Changing a minibinder against a bacterial DUF4180 protein

The target is a DUF4180 domain-containing protein from bacteria.

Target sequence: MTGSAQHIAGHSVYILDSDGPAIGSERDATDLISEAAGTDAQMIAIPTARLDPSFLDLSTRMAGLFVEKLQTYGWRLAFLGDISDHLNRSGALTDWVREVNKGRSPWFVADRSELSAKLEAEG

Starting binder sequence: MELRELLEEVKRKGSATEDERKRLRIYLRNYRLFRDHPEFGERAKELNPDIRPVDVEERIAEIEEILA

Co-folded model of the target and the binder:
Amino acid sequence: MTGSAQHIAGHSVYILDSDGPAIGSERDATDLISEAAGTDAQMIAIPTARLDPSFLDLSTRMAGLFVEKLQTYGWRLAFLGDISDHLNRSGALTDWVREVNKGRSPWFVADRSELSAKLEAEG
Amino acid sequence: MELRELLEEVKRKGSATEDERKRLRIYLRNYRLFRDHPEFGERAKELNPDIRPVDVEERIAEIEEILA
Repeated sequence: MTGSAQHIAGHSVYILDSDGPAIGSERDATDLISEAAGTDAQMIAIPTARLDPSFLDLSTRMAGLFVEKLQTYGWRLAFLGDISDHLNRSGALTDWVREVNKGRSPWFVADRSELSAKLEAEG
Repeated sequence: MELRELLEEVKRKGSATEDERKRLRIYLRNYRLFRDHPEFGERAKELNPDIRPVDVEERIAEIEEILA
């Protein structure tokens, strides 16, 4: 799994490459923690293109369990990309995304520019 | 700046700036995580075999001394 710590709006963010194996399992969360802990990043950003096709289907509990594990060990999460197809098919997902974006983690943003703007607005 | 470079710079100067202390606190948390959950450190070596082995307890003590 490949990514790098990058400086965004005064924060070190571990950003995963857009290309790579699907991500969504608890093992994947462990791998991300293991890699990010080698850097000074406290946020991990995951391109939505990397997500398992079922990740945003809330009935699978994949997203909830994944987010919970990262939060347990102290990392914030951002998902980067267009998820409008998923939002159009699920009111529950739409409601969840709206609520989590009001908090500190996880965040759903369209791209790095939106992530930067959201980080700047926070502090 | 990698942790080794950060530690060398702080030792050369004799003190850590507030920004450097903030970064060292993050690394301290991460090494404590590796101490308490060795599976993360073992997996990190598998994912990046170029990582040189380091004594986690020694690194923790070194950072704690700077932050004291």

Every structure here is computed, and every verdict on binding comes from a prediction about the interface, not from a measurement.

What happens when the binder takes I26→S and R29→H together? Both sit on its second helix, where I26 rests against the target's D40 and Q42, while R29 hydrogen-bonds to the backbone of target G74 and leans on W75. The pair is a predicted loss, so the starting design remains the baseline. The variant has no reliable placement on the target. Both new side chains are shorter and may fall short of their partners, but their effects cannot be separated.

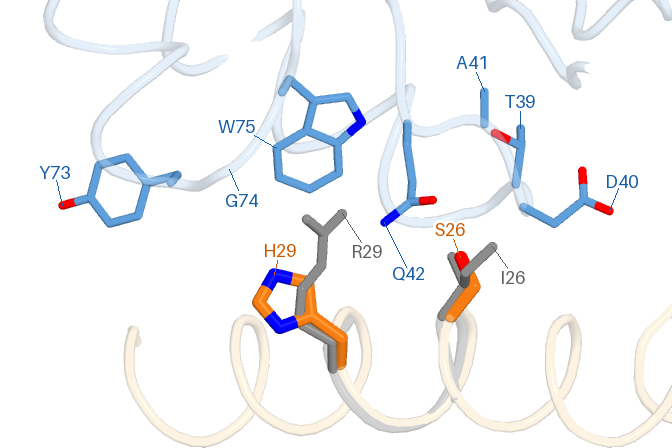
I26→S and R29→H laid onto the earlier pose near target D40, Q42, G74 and W75, with old side chains gray, new ones orange and target residues blue. Each close-up shows one of several predicted models, with close polar atoms joined by dashes; the text follows the consensus of the predictions, so the two can differ.

How does I26→F do, putting an aromatic ring against target D40 and Q42? It is predicted to be neutral and is not kept. The pose shifts, with F26 touching target Q42, G74 and W75, and the binder's first two residues reaching target G10 and H7. Meanwhile binder R23 loses its salt bridge to D40, Y27 leaves T39, and R29 loses its bond to G74. The new contacts seem to offset the old ones.

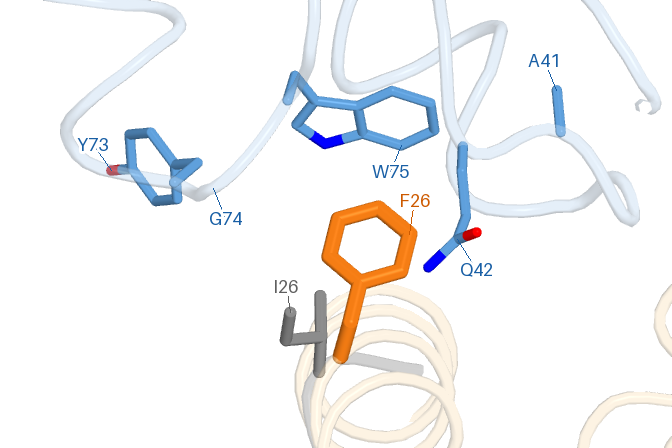
I26→F near target Q42, G74 and W75, with the old binder laid onto the new pose.

What about N30→T? This second-helix asparagine hydrogen-bonds to the backbone of target A37 and T39 and sits against A37 and W75. The calculation disfavors the change and finds no convincing pose. Threonine can form hydrogen bonds too, but it is shorter and branched, so it probably cannot reproduce the amide's geometry.

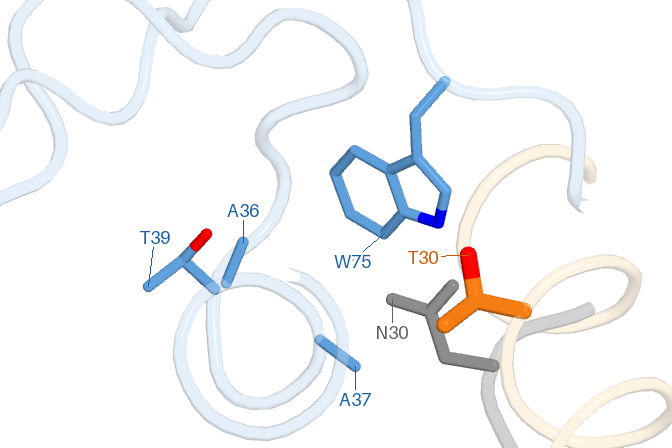
N30→T beside target A37, T39 and W75.

What does R29→A do on its own, removing the side chain that meets target G74 and W75? The result is a predicted loss, again without a dependable pose. A methyl group cannot hydrogen-bond and offers little surface to a tryptophan, which suggests the arginine helps seat this baseline.

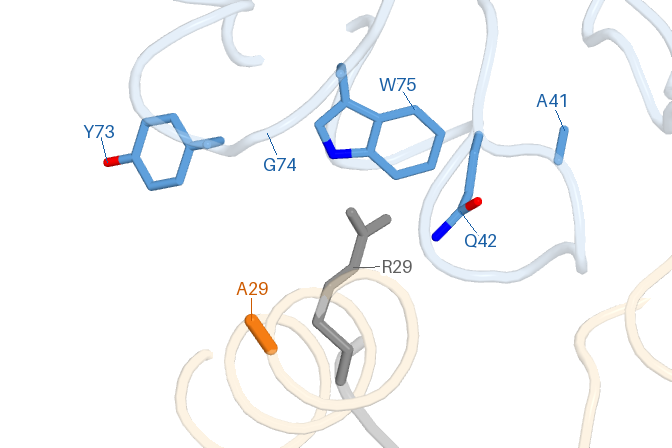
R29→A near target G74 and W75.

How do I26→L and N30→D fare together? The old residues touch target D40 and Q42, and A37, T39 and W75, respectively. The pair is predicted to be neutral, and the baseline stands. The binder, however, adopts a different pose: L26 has no lasting contact, while D30 touches target L58 and hydrogen-bonds to S90. A similar outcome therefore does not show that the original site tolerates these residues.

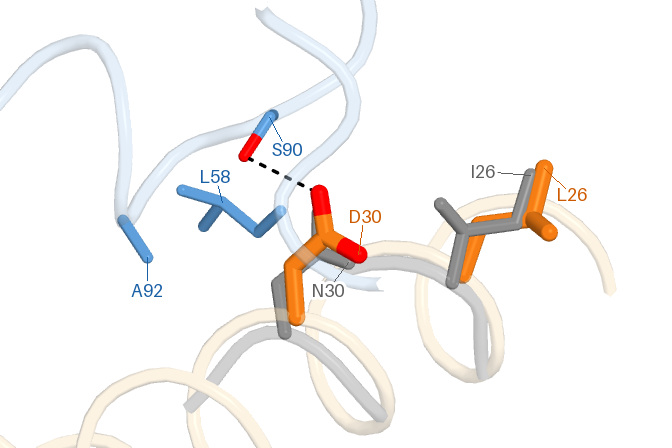
I26→L and N30→D with target L58, S90 and A92, the old binder laid onto the new pose.

What follows from L47→Y, on the third helix, where leucine lies against target D31 and E35? The calculation sees no real difference, and leucine stays. The variant's pose is uncertain, so this is weak evidence that a ring fits here.

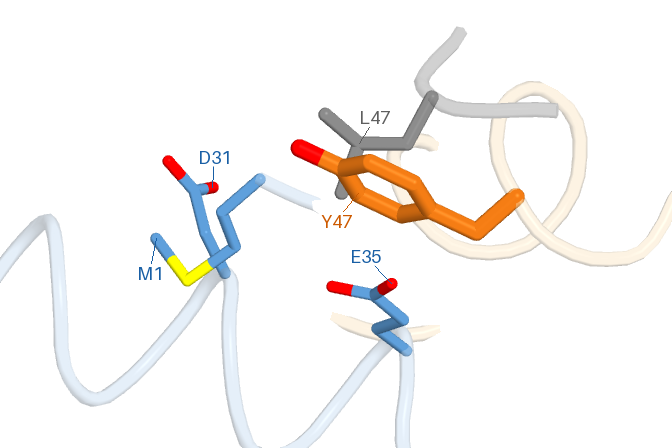
L47→Y near target D31 and E35.

Does Y31→M matter, at a second-helix position with no consistent target contact? It brings a predicted gain and enters the baseline. Methionine makes no consistent contact either, so the interface offers no direct explanation. The flexible side chain may suit the binder's own packing.

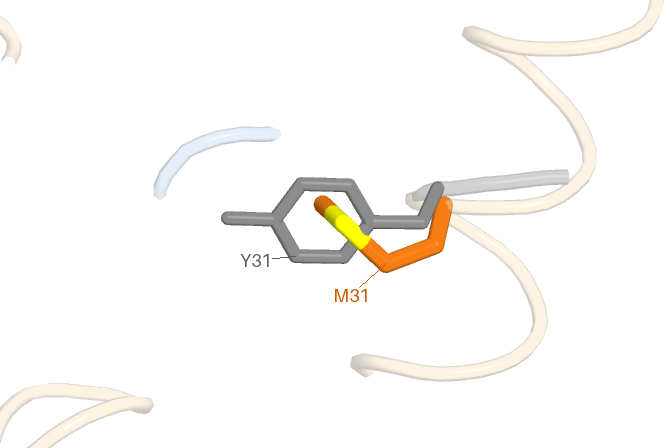
Y31→M, with no target residue close enough to draw.

What comes of Y27→F with D50→E? Binder Y27 lies on target T39 and D40, while D50, on the fourth helix, has no regular partner on the target. The calculation favors the pair, and both are carried forward. F27 keeps the same contacts without the hydroxyl, and E50 remains off the interface. The ring appears sufficient at 27, and glutamate generally suits helices better than aspartate, but neither change can be credited alone.

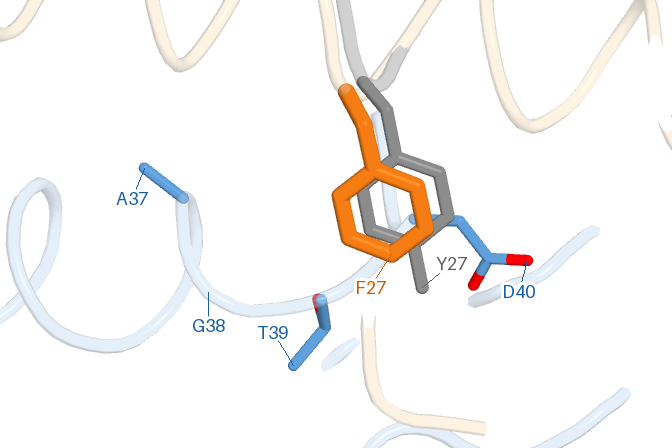
Y27→F beside target T39 and D40.

And P53→G, at another fourth-helix position without a stable target contact? This is predicted to be beneficial, and it joins the baseline. Glycine adds no contact. Proline constrains the backbone and lacks the amide hydrogen used in helical bonding, so removing it may let this segment settle differently.

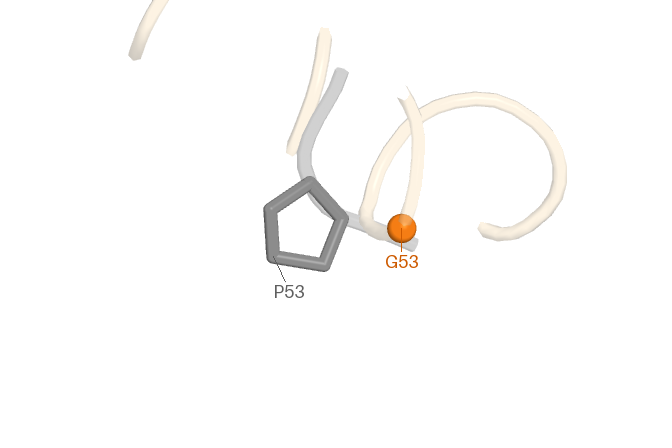
P53→G, with no target residue near enough to show.

How does R29→K compare, keeping the positive charge at the position that meets target G74 and W75? It is predicted to be deleterious and is dropped. K29 only grazes target Y73, G74 and W75, and binder N30 and L33 both lose contact with W75. Charge alone seems insufficient: arginine's longer reach and flat guanidinium group may help hold its neighbors in place.

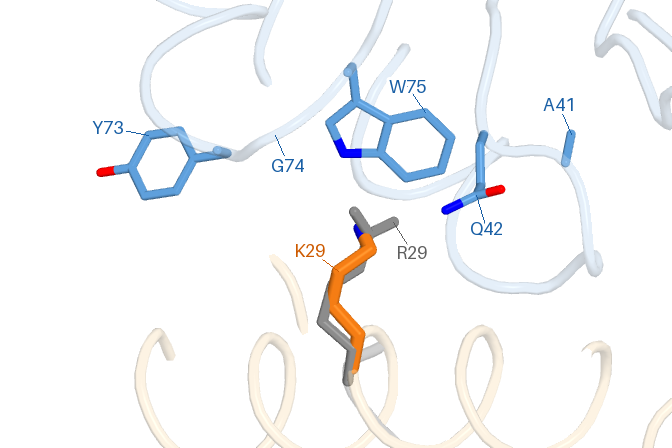
R29→K near target Y73, G74 and W75.

What is the effect of L47→M, given that the leucine touches target E35 in the current baseline? The calculation disfavors it, so L47 remains. Methionine reaches both D31 and E35 on the target, which means the contacts do not account for the loss. Touching more of the target need not improve the prediction.

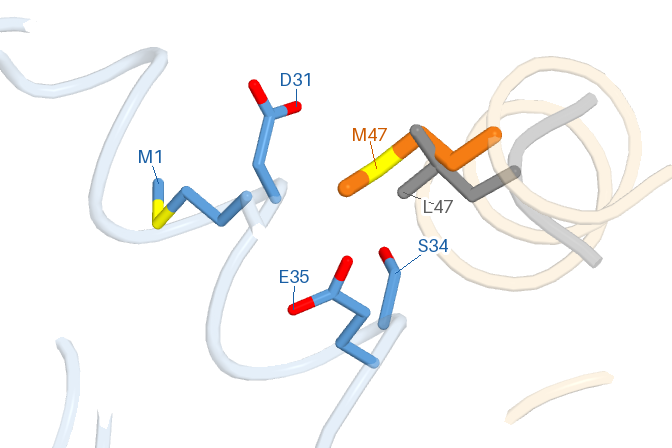
L47→M beside target D31 and E35.

What if R29→Y and L47→F place rings at both positions, one facing target G74 and W75 and the other E35? The predicted loss is large, no credible pose emerges, and neither change is kept. Position 29 is the likelier culprit, since its other replacements also lose and tyrosine at 47 was neutral, but this trial does not isolate it.

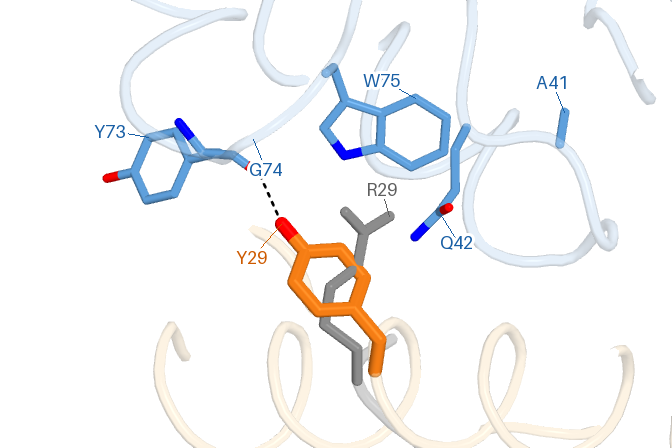
R29→Y near target G74 and W75.

How does N30→D do alone, at the residue that bonds to the backbone of target A37 and T39? It is predicted to be strongly deleterious, leaving the binder without a trustworthy placement, and is discarded. Aspartate has nearly the same shape, but it is charged and cannot donate a hydrogen bond, a probable problem if its partners are backbone carbonyls. That would also fit the earlier D30 variant leaving this site.

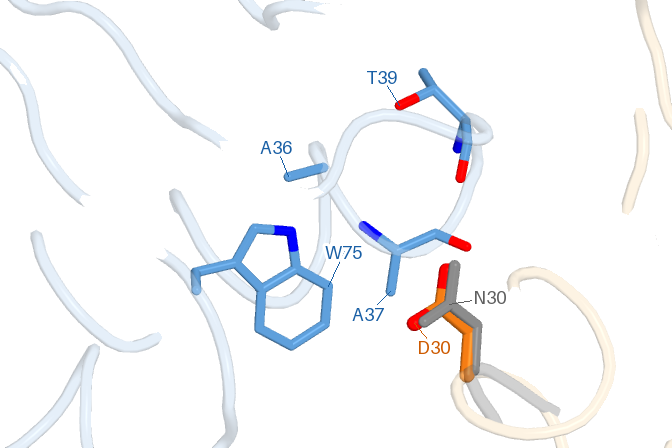
N30→D laid onto the earlier pose, near target A37, T39 and W75.

What does I51→W do on the fourth helix, where isoleucine makes no persistent target contact? The answer is a predicted gain, and the baseline takes it up. W51 rests on target G38. Glycine has no side chain, so it probably leaves an exposed patch of helix backbone that a broad ring can reach and cover.

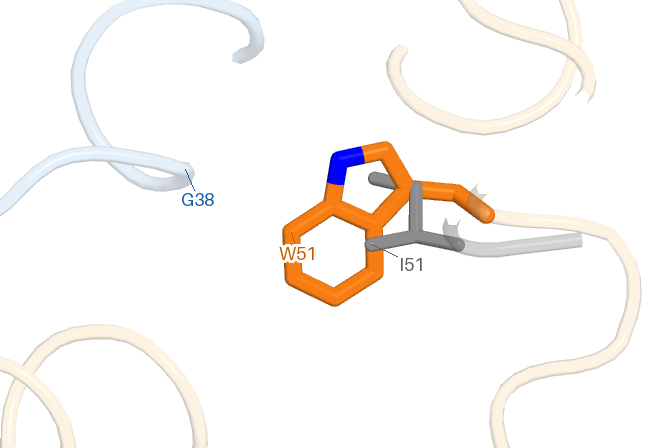
I51→W beside target G38.

What about tryptophan on the second helix, with L33→W replacing a leucine that sits against target Y73 and W75? This gives a large predicted loss and is not adopted. The pose becomes unreliable. Leucine may already fill the space beside those two rings, leaving no room for an indole.

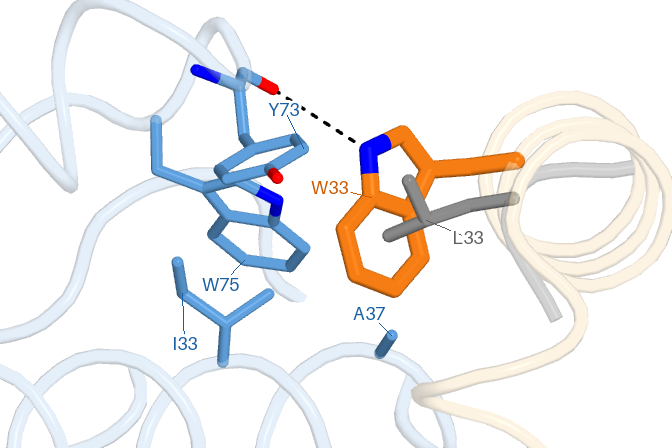
L33→W near target I33, A37, Y73 and W75.

Does G41→I make a difference, at a third-helix position that does not regularly meet the target? It is favored by the calculation and becomes part of the baseline. I41 gains no steady contact, so any explanation is indirect. Replacing a flexible glycine may firm up the helix or fill space within the binder.

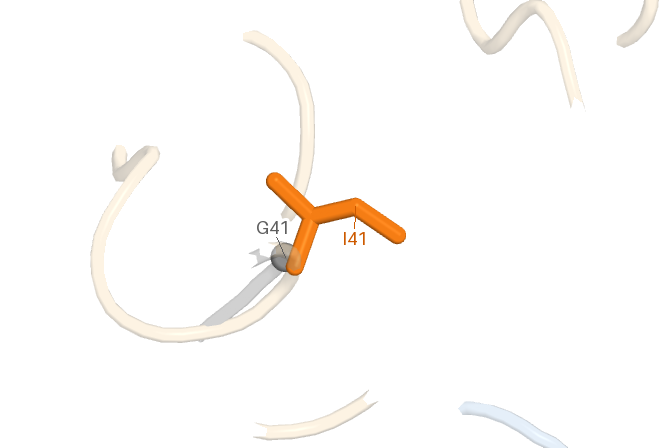
G41→I, with no target residue close enough to draw.

What happens when W51→I restores the original residue in place of the ring on target G38? The predicted loss is large, so tryptophan stays. Isoleucine again fails to hold a target contact, supporting the idea that the ring's reach matters. The loss exceeds the earlier gain, so with I41 present the design may rely more on W51.

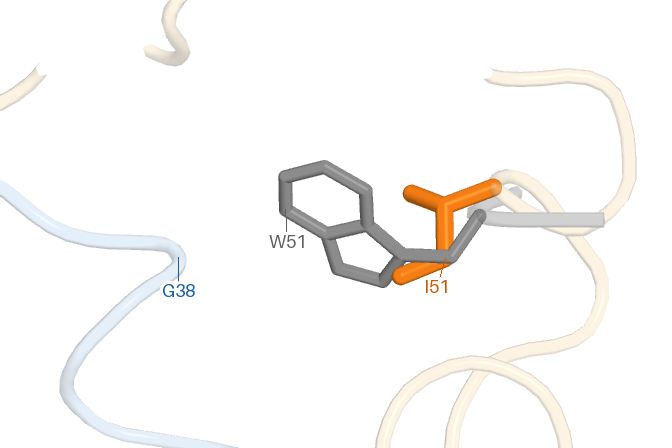
W51→I near target G38.

How does R43→N fare? This third-helix arginine forms a salt bridge with target D31 and touches S34, but also sits close to the target's positively charged R27. The change is predicted to be neutral, and arginine is retained. N43 hydrogen-bonds to target D31 and S34 and touches T30. Those bonds, along with relief from the nearby like charge, plausibly compensate for the salt bridge.

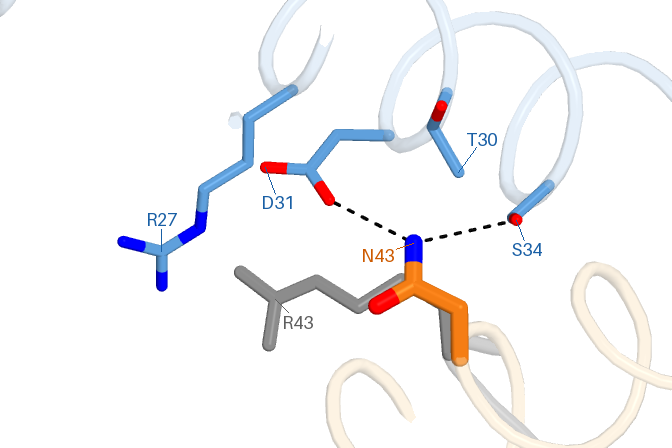
R43→N among target R27, T30, D31 and S34.

What comes of F34→M, where a second-helix ring covers target A37? The calculation disfavors it, and phenylalanine stays. M34 still touches A37, so a lost partner is not the explanation. A rigid, flat ring may simply cover the small alanine better than a flexible chain does.

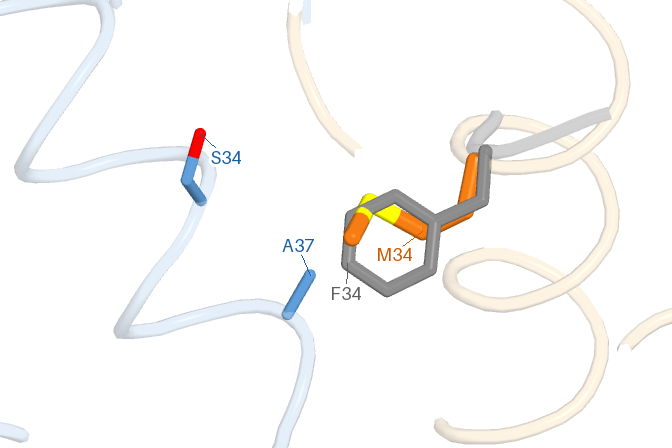
F34→M near target S34 and A37.

The best design overall carries Y27→F, Y31→M, G41→I, D50→E, I51→W and P53→G. It shows a large predicted gain over the start, and its modelled interface is confident.

Final binder sequence: MELRELLEEVKRKGSATEDERKRLRIFLRNMRLFRDHPEFIERAKELNPEWRGVDVEERIAEIEEILA

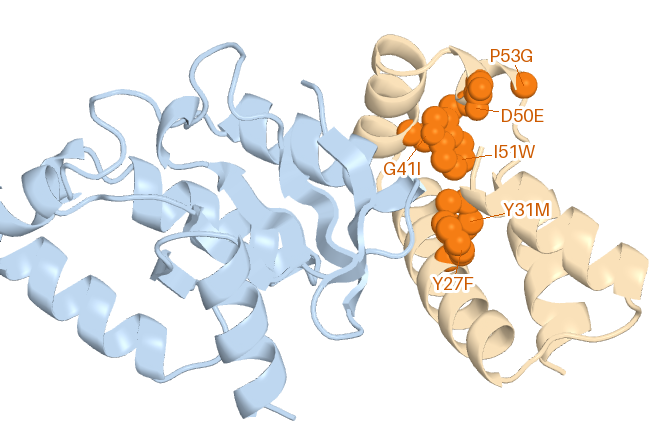
The final complex, with the target pale blue, the binder pale orange and side chains that differ from the start as orange spheres.

What does this target want from a binder? The predictions favor an asparagine at binder position 30 to bond with the backbone of target A37 and T39, surrounded by nonpolar side chains: leucine at 33 against Y73 and W75, phenylalanine at 34 over A37, and tryptophan at 51 over G38. Binder I26 and F27 cover the target loop from T39 to Q42, where R23 adds a salt bridge to D40. They also favor arginine at 29, although it is not among the final model's contacts.

On the third helix, binder F40, never varied, lies against target T30, I33, K69 and Y73. Position 43 accepts either arginine or asparagine as a polar partner for target D31, and leucine at 47 is preferred to methionine beside E35. Away from the interface, the predictions favor M31, I41 and G53 in the binder. They argue against threonine or aspartate at 30, lysine or alanine at 29, tryptophan's bulk at 33, methionine at 34 and a return to isoleucine at 51.